A binder for this site on a DUF1795 domain-containing protein from Bacteroidota faced a mixed chemical problem. It had to cover nonpolar side chains spread over the target's helices and strands, while leaving the glutamates, serines and tyrosines among them with either water or a hydrogen-bond partner. All complexes described here were modelled, and every binding outcome was a prediction from those models, not a measurement.

Target sequence: MRQIIYLIIAITTLSCTNQEKKLPDNFDFGKTENGSYKNEYFDMEISFDPNWIVQDKQQMNNIIEMGSELTTGEDKNLKAIVKASQVNTAYLLAVFKHEVGSAVEFNPSFMVVAENINNFPGIKNGSDYLFHAKKLLEQSQMSYYFEKEVYEKTIGKSTFYIMEAKLDHMNKTVIQHYISTVTKGFSLSFIVSFATDNGKNELYEIIEKIKI

Starting minibinder, 93 residues: GYDDSEKKLRKLLRKYLKDLGFEKDDQDETIEDFFKTHKEMRKRLKKYSKENSSPGDTNFPHMLILRGPFLWVLRQIIDDNALEAEKRKLARQ

The binder's first two helices lay mainly against target helices and loops, while its third also reached the strands. Each trial mutated the incumbent, meaning the best binder up to that point, and was compared with it.

## Trial 1: His62Ala

Binding was evaluated for His62Ala, which was predicted to help. In the loop before the binder's third helix, histidine had rested on target His132 and Leu136. Alanine lay against target Tyr129, His132 and Ala133, and its backbone hydrogen-bonded to target Glu115. The smaller side chain probably let the main chain approach that carboxylate. The mutation was carried forward.

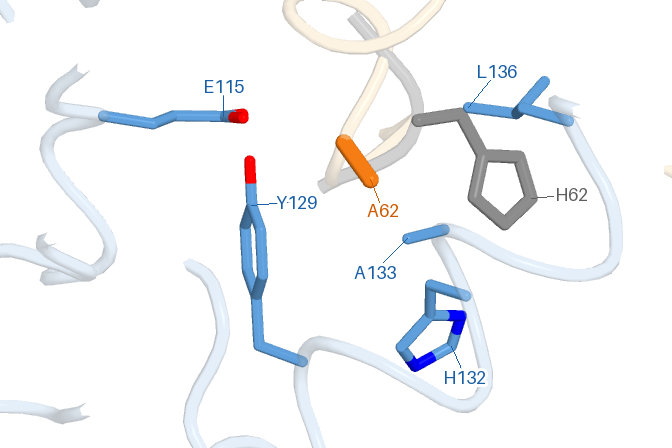
His62Ala, with the old side chain gray, the new one orange, and target residues including Glu115, Tyr129 and His132 blue. In every panel, a dashed line is a polar contact in that particular model; only those that persist from model to model count as bonds in the text.

## Trial 2: Met41Ile + Asp79Gln

The predicted outcome of Met41Ile + Asp79Gln was a large loss of binding, with no reliable pose. Met41 in the binder's second helix had touched target Gln141, while Asp79 in its third had hydrogen-bonded to the target's Asn107 and Gly101 backbone. A longer, neutral glutamine may have disrupted those bonds, but neither mutation was tested alone.

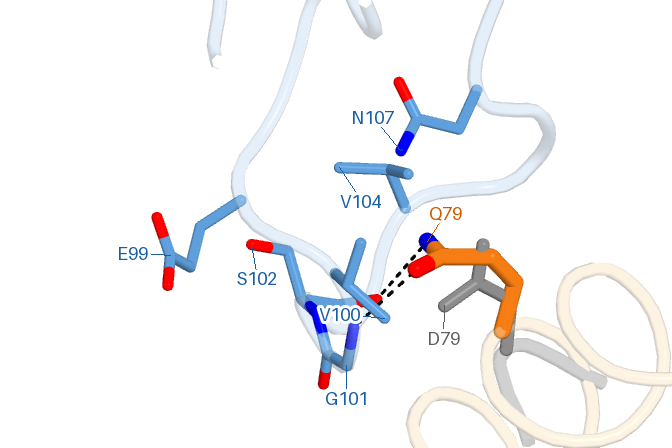
Asp79Gln with target Val100, Gly101 and Asn107.

## Trial 3: Tyr16Phe

For Tyr16Phe, modelled binding worsened. This first-helix tyrosine had only grazed target Gln59 and Val100, and phenylalanine sat more firmly against both. Elsewhere, however, binder Trp72 lost its hydrogen bond to target Ser193, so shifts across the interface may have outweighed the closer local fit.

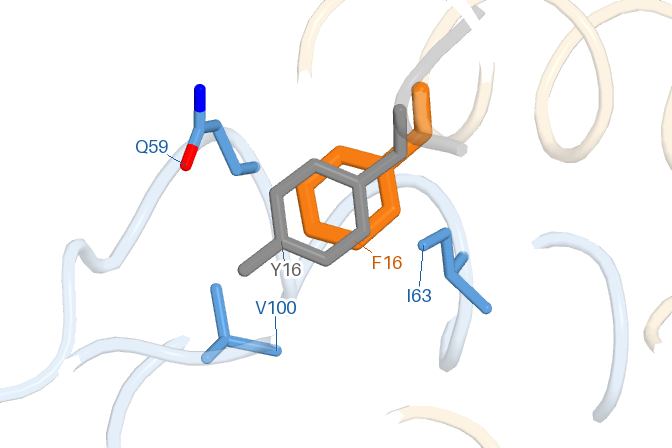
Tyr16Phe with target Gln59, Ile63 and Val100.

## Trial 4: Gln76Ile

When Gln76Ile was evaluated, it hurt predicted binding. The third-helix glutamine had brushed target Phe106 and Asn107, whereas isoleucine leaned on target His169. Binder Leu71 also parted from target Ile63. A branched side chain may have shifted the helix, though the contacts gave no clear explanation.

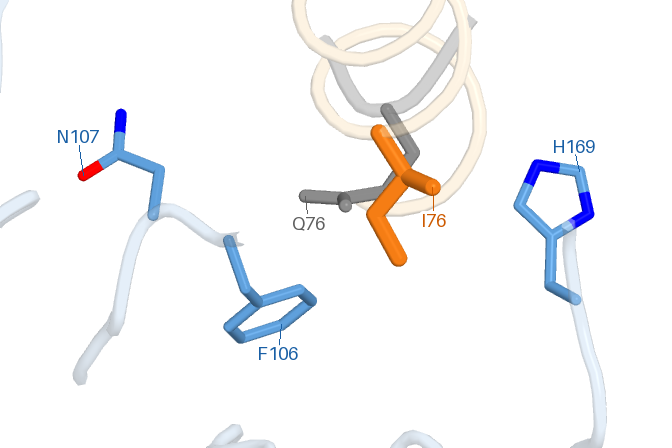
Gln76Ile with target Phe106, Asn107 and His169.

## Trial 5: Arg75Lys

The computed outcome of Arg75Lys was a steep loss of binding, and the binder could not be placed confidently. From the third helix, arginine had covered target Phe96 and Val100 and hydrogen-bonded to the target's Gln55 and His98 backbone. Lysine kept the charge without the flat guanidinium group, suggesting that shape or hydrogen bonding mattered more than charge.

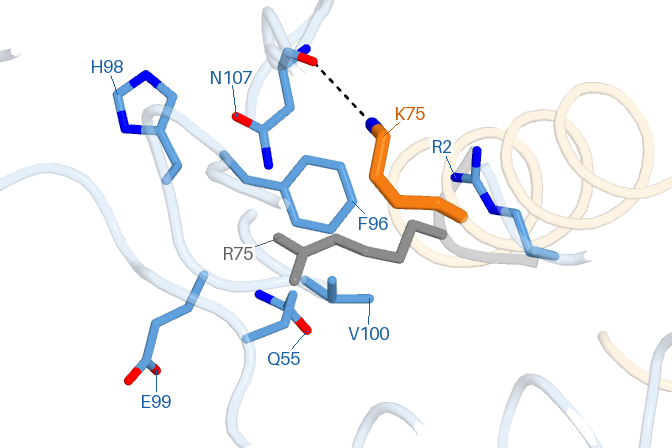
Arg75Lys with target Gln55, Phe96, His98 and Val100.

## Trial 6: Tyr2Gln

With Tyr2Gln, predicted binding worsened sharply and no dependable pose emerged. The tyrosine, in the binder's N-terminal loop, had lain on target Leu70. Glutamine would offer that leucine less nonpolar surface, but this contact hardly explained so large an effect.

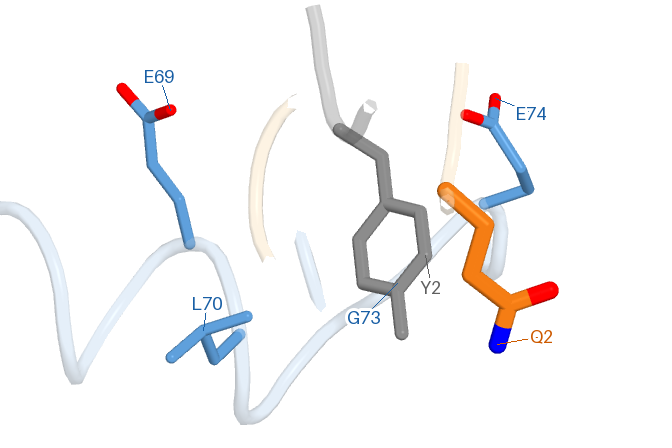
Tyr2Gln, laid onto the earlier design's pose, with target Glu69, Leu70 and Glu74.

## Trial 7: Trp72Leu

Binding was modelled for Trp72Leu, which hurt it badly and left the pose uncertain. The third-helix tryptophan had contacted target Phe106 and Val174 and formed hydrogen bonds with target Ser109 and Ser193. Leucine offered neither a broad ring nor a polar group, which may have made it a poor match for this partly polar pocket.

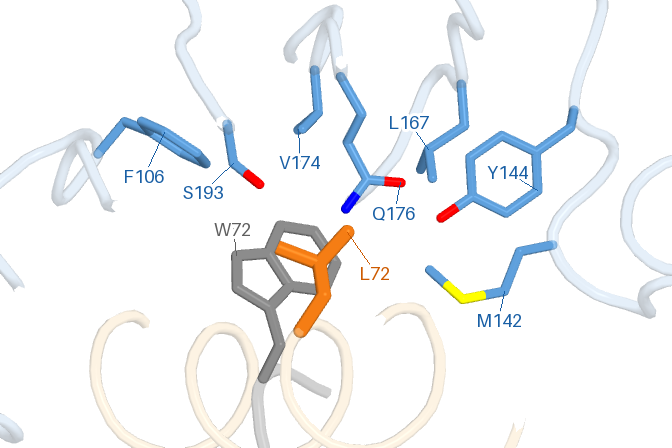
Trp72Leu with target Phe106, Val174 and Ser193.

## Trial 8: Ser5His + Leu64Ile + Arg67Thr

The outcome of Ser5His + Leu64Ile + Arg67Thr was a large predicted loss, without a trustworthy complex. In the binder's first helix, Ser5 had hydrogen-bonded to target Glu69. In its third, Leu64 had covered target Thr89, Tyr91 and Val113, and Arg67 had hydrogen-bonded to target Ser85 and Thr89. Isoleucine and threonine branch near the backbone and could have strained that helix, but no single cause was isolated.

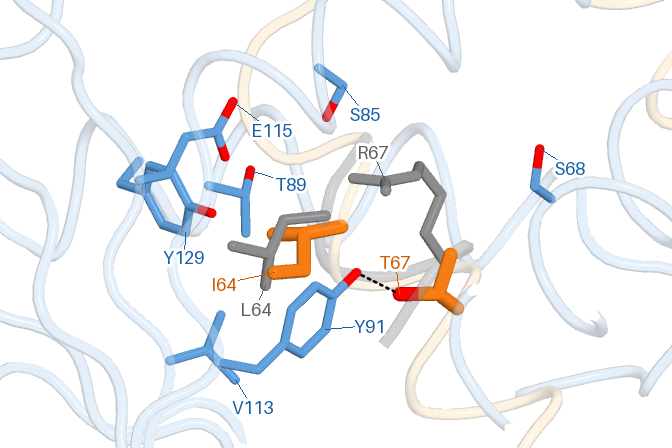
Leu64Ile + Arg67Thr with target Ser85, Thr89, Tyr91 and Val113.

## Trial 9: Pro61Leu

For Pro61Leu, computed binding was far worse, with no settled placement. The loop proline had nestled against target Phe120, Ile123 and His132. Leucine is also nonpolar, so the loss may have reflected its extra bulk or the removal of proline's restraint on the backbone.

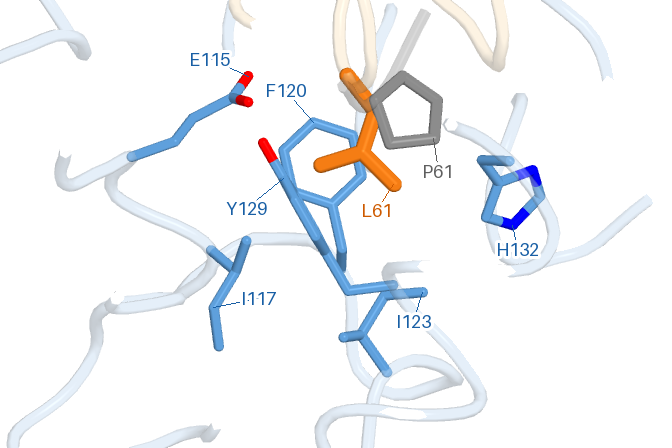
Pro61Leu with target Phe120, Ile123 and His132.

## Trial 10: Arg44Lys + Glu84Leu

Arg44Lys + Glu84Leu was evaluated and neither helped nor hurt predicted binding. In the second helix, arginine had touched target Gln139 and Ser140; lysine kept the former contact and hydrogen-bonded to the target backbone at Glu138 and Ser140. In the third, leucine rested on target Met170, which glutamate had scarcely reached. The added contacts brought no evident benefit, and the incumbent stayed.

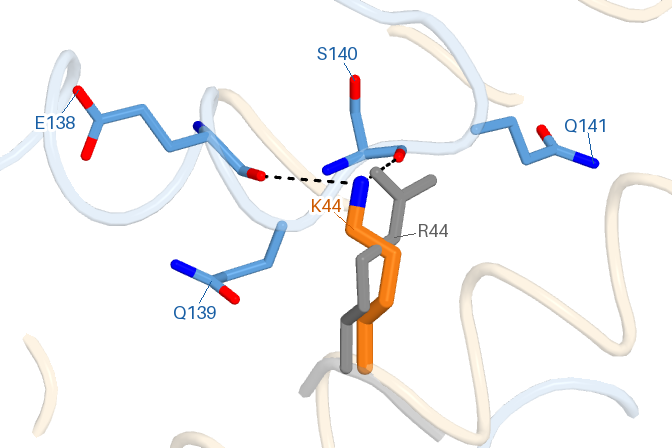
Arg44Lys with target Glu138, Gln139 and Ser140.

## Trial 11: Leu64Lys

The predicted result of Leu64Lys was a severe loss of binding, with no reliable pose. Leucine had sat on the target's strand residues Thr89, Tyr91 and Val113. Burying a lysine there probably cost more in lost hydration than nearby target Glu115 could repay.

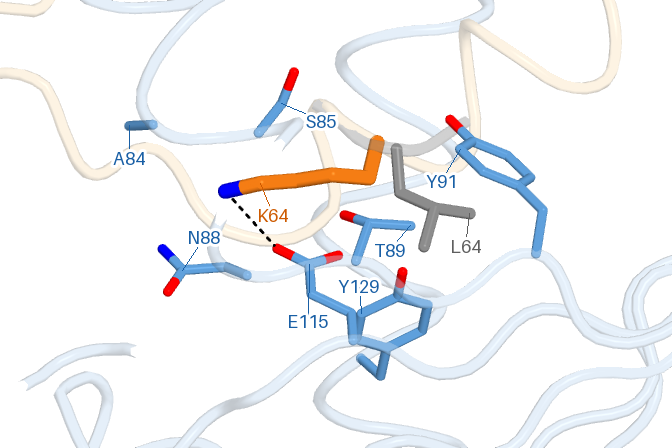
Leu64Lys with target Thr89, Tyr91 and Glu115.

## Trial 12: Gly56Thr + Ile65Tyr + Trp72His

With Gly56Thr + Ile65Tyr + Trp72His, modelled binding worsened greatly and the pose was unresolved. Binder loop residue Gly56 had made no lasting target contact. On the binder's third helix, Ile65 had fitted against target Ala133, Leu137 and Tyr178, and Trp72 against target Phe106 and Val174. Tyrosine may have crowded the isoleucine's site, although the three effects could not be separated.

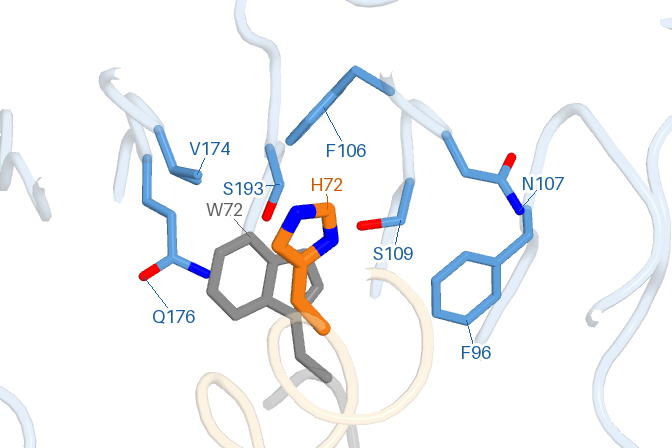
Trp72His with target Phe106, Ser109, Val174 and Ser193.

## Trial 13: Leu64Trp + Arg67Ile

Binding was computed for Leu64Trp + Arg67Ile, which left it about the same. Tryptophan kept leucine's contacts, extended to target Glu115, Ser189 and Ile191, and hydrogen-bonded to target Tyr129. Isoleucine touched target Ile64 and Gly67 but lacked arginine's hydrogen bonds to target Ser85 and Thr89. Gains and losses may have cancelled, and neither mutation was kept.

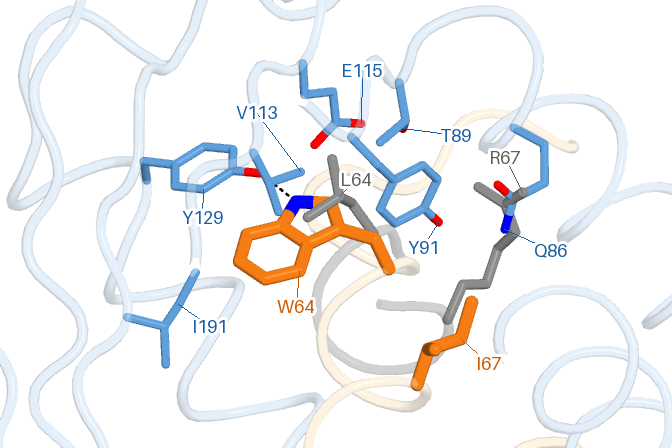
Leu64Trp + Arg67Ile with target Thr89, Tyr91, Tyr129 and Ile191.

## Trial 14: Leu12Arg + Pro69His

The outcome of Leu12Arg + Pro69His was a large predicted gain in binding. The first-helix leucine had only skimmed target Met66. Arginine lay along that methionine, formed salt bridges with target Glu65 and Glu69, and hydrogen-bonded to target Asn62, matching a surface both nonpolar and acidic.

In the third helix, proline had lacked a steady partner, whereas histidine hydrogen-bonded to target Ser140 and Tyr144. Removing proline may also have steadied the helix. Either mutation could have driven the gain, and both entered the incumbent.

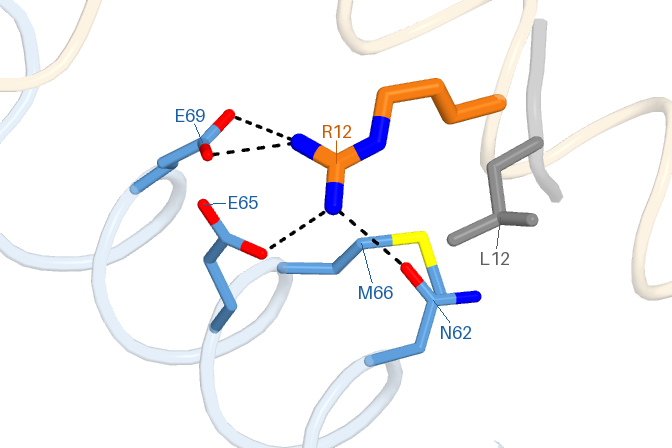
Leu12Arg, with the old binder laid onto the new pose, beside target Asn62, Glu65, Met66 and Glu69.

## Trial 15: Phe35Tyr + Trp72Asn + Arg75Asn

For Phe35Tyr + Trp72Asn + Arg75Asn, predicted binding held. The second-helix tyrosine met target Leu70 as phenylalanine had. Binder Asn75 stayed on target Phe96 and Val100 but lost the hydrogen bond to target Gln55. Binder Asn72 gave up tryptophan's packing and only brushed target Phe96, Ser109, Met111 and Gln176.

The contacts did not explain this tolerance, given the earlier losses at binder positions 72 and 75. Small amides may have suited these sites, or the mutations from trial 14 may have reduced reliance on them. The incumbent was unchanged.

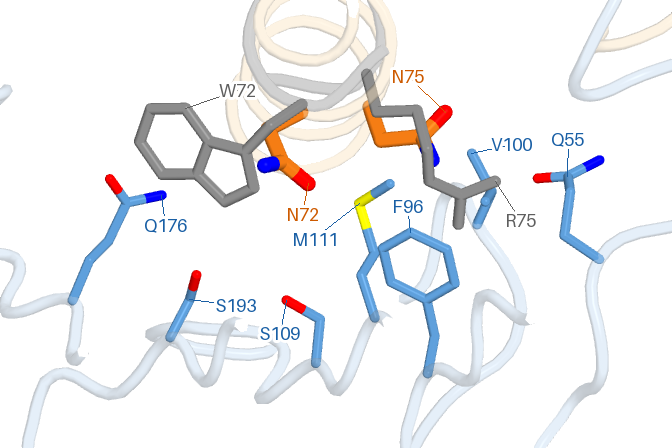
Trp72Asn + Arg75Asn with target Gln55, Phe96, Val100 and Ser109.

## Trial 16: Asp3Ser + Phe34Ala + Leu64Gly

Binding was evaluated for Asp3Ser + Phe34Ala + Leu64Gly, which was predicted to help. In the N-terminal loop, serine hydrogen-bonded to target Glu74, whereas the like-charged aspartate had made no stable contact. In the second helix, alanine preserved phenylalanine's contact with target Leu70. Glycine surrendered leucine's packing on the strands but kept a backbone hydrogen bond to target Tyr91 and added one to target Glu115, perhaps by allowing a closer approach. All three were carried forward, their separate contributions unknown.

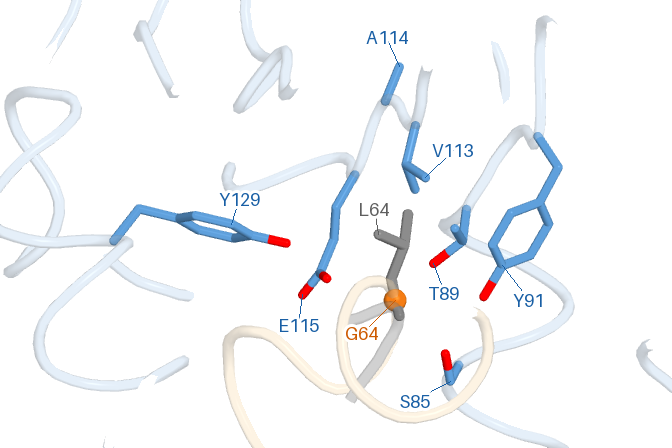
Leu64Gly with target Tyr91, Val113 and Glu115.

## Trial 17: Leu71Ala

The computed outcome of Leu71Ala was a gain in binding. This third-helix leucine had touched target Ile63, Ile64 and Met111, and alanine retained only the isoleucines. Nearby, binder Leu74 picked up target Met66 and binder Arg75 reached target Ile63, suggesting that less bulk let the two helices settle together. The mutation was kept.

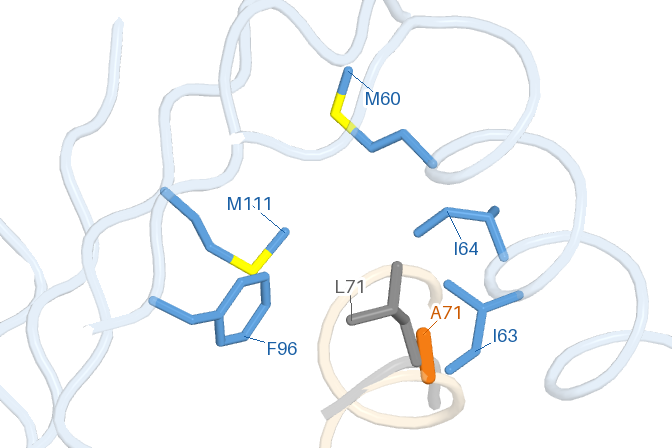
Leu71Ala with target Ile63, Ile64 and Met111.

## The best design and what the predictions favored

The best design carried Asp3Ser + Leu12Arg + Phe34Ala + His62Ala + Leu64Gly + Pro69His + Leu71Ala. It ranked far above the start in predicted binding, with a confidently modelled interface.

Final sequence: GYSDSEKKLRKRLRKYLKDLGFEKDDQDETIEDAFKTHKEMRKRLKKYSKENSSPGDTNFPAMGILRGHFAWVLRQIIDDNALEAEKRKLARQ

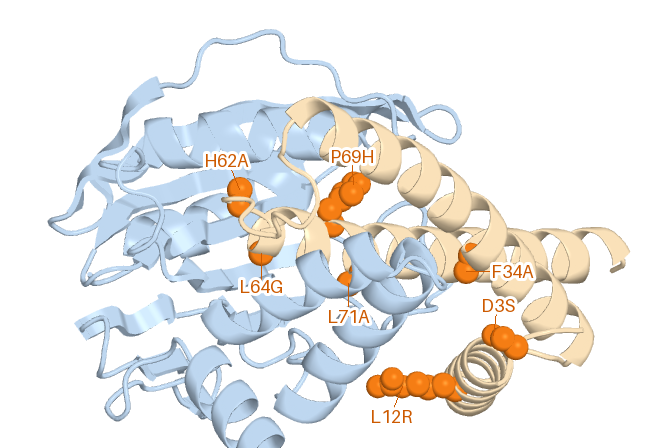
The final complex, with the target pale blue, the binder pale orange, and side chains that differ from the start as orange spheres.

The predictions favored an interface built around the binder's third helix and the loop before it, with Pro61 against target Phe120 and Ile65 against target Leu137 and Tyr178. Small binder residues suited the close approaches: alanine at 62 and 71 and, in combination with other mutations, glycine at 64. The preferred designs also paired polar groups, placing binder Arg12 by target Glu65 and Glu69, binder His69 by target Ser140 and Tyr144, and binder Ser3 by target Glu74.

Binder Trp72 and Arg75 covered target Phe106, Phe96 and Val100, although asparagines were tolerated in one later combination. The binder substitutions to avoid, each disfavored on its own, were glutamine at 2, leucine at 61 or 72, and lysine at 64 or 75, along with the less damaging phenylalanine at 16 and isoleucine at 76. Overall, the models favored a close backbone fit and well-matched polar partners over added nonpolar bulk.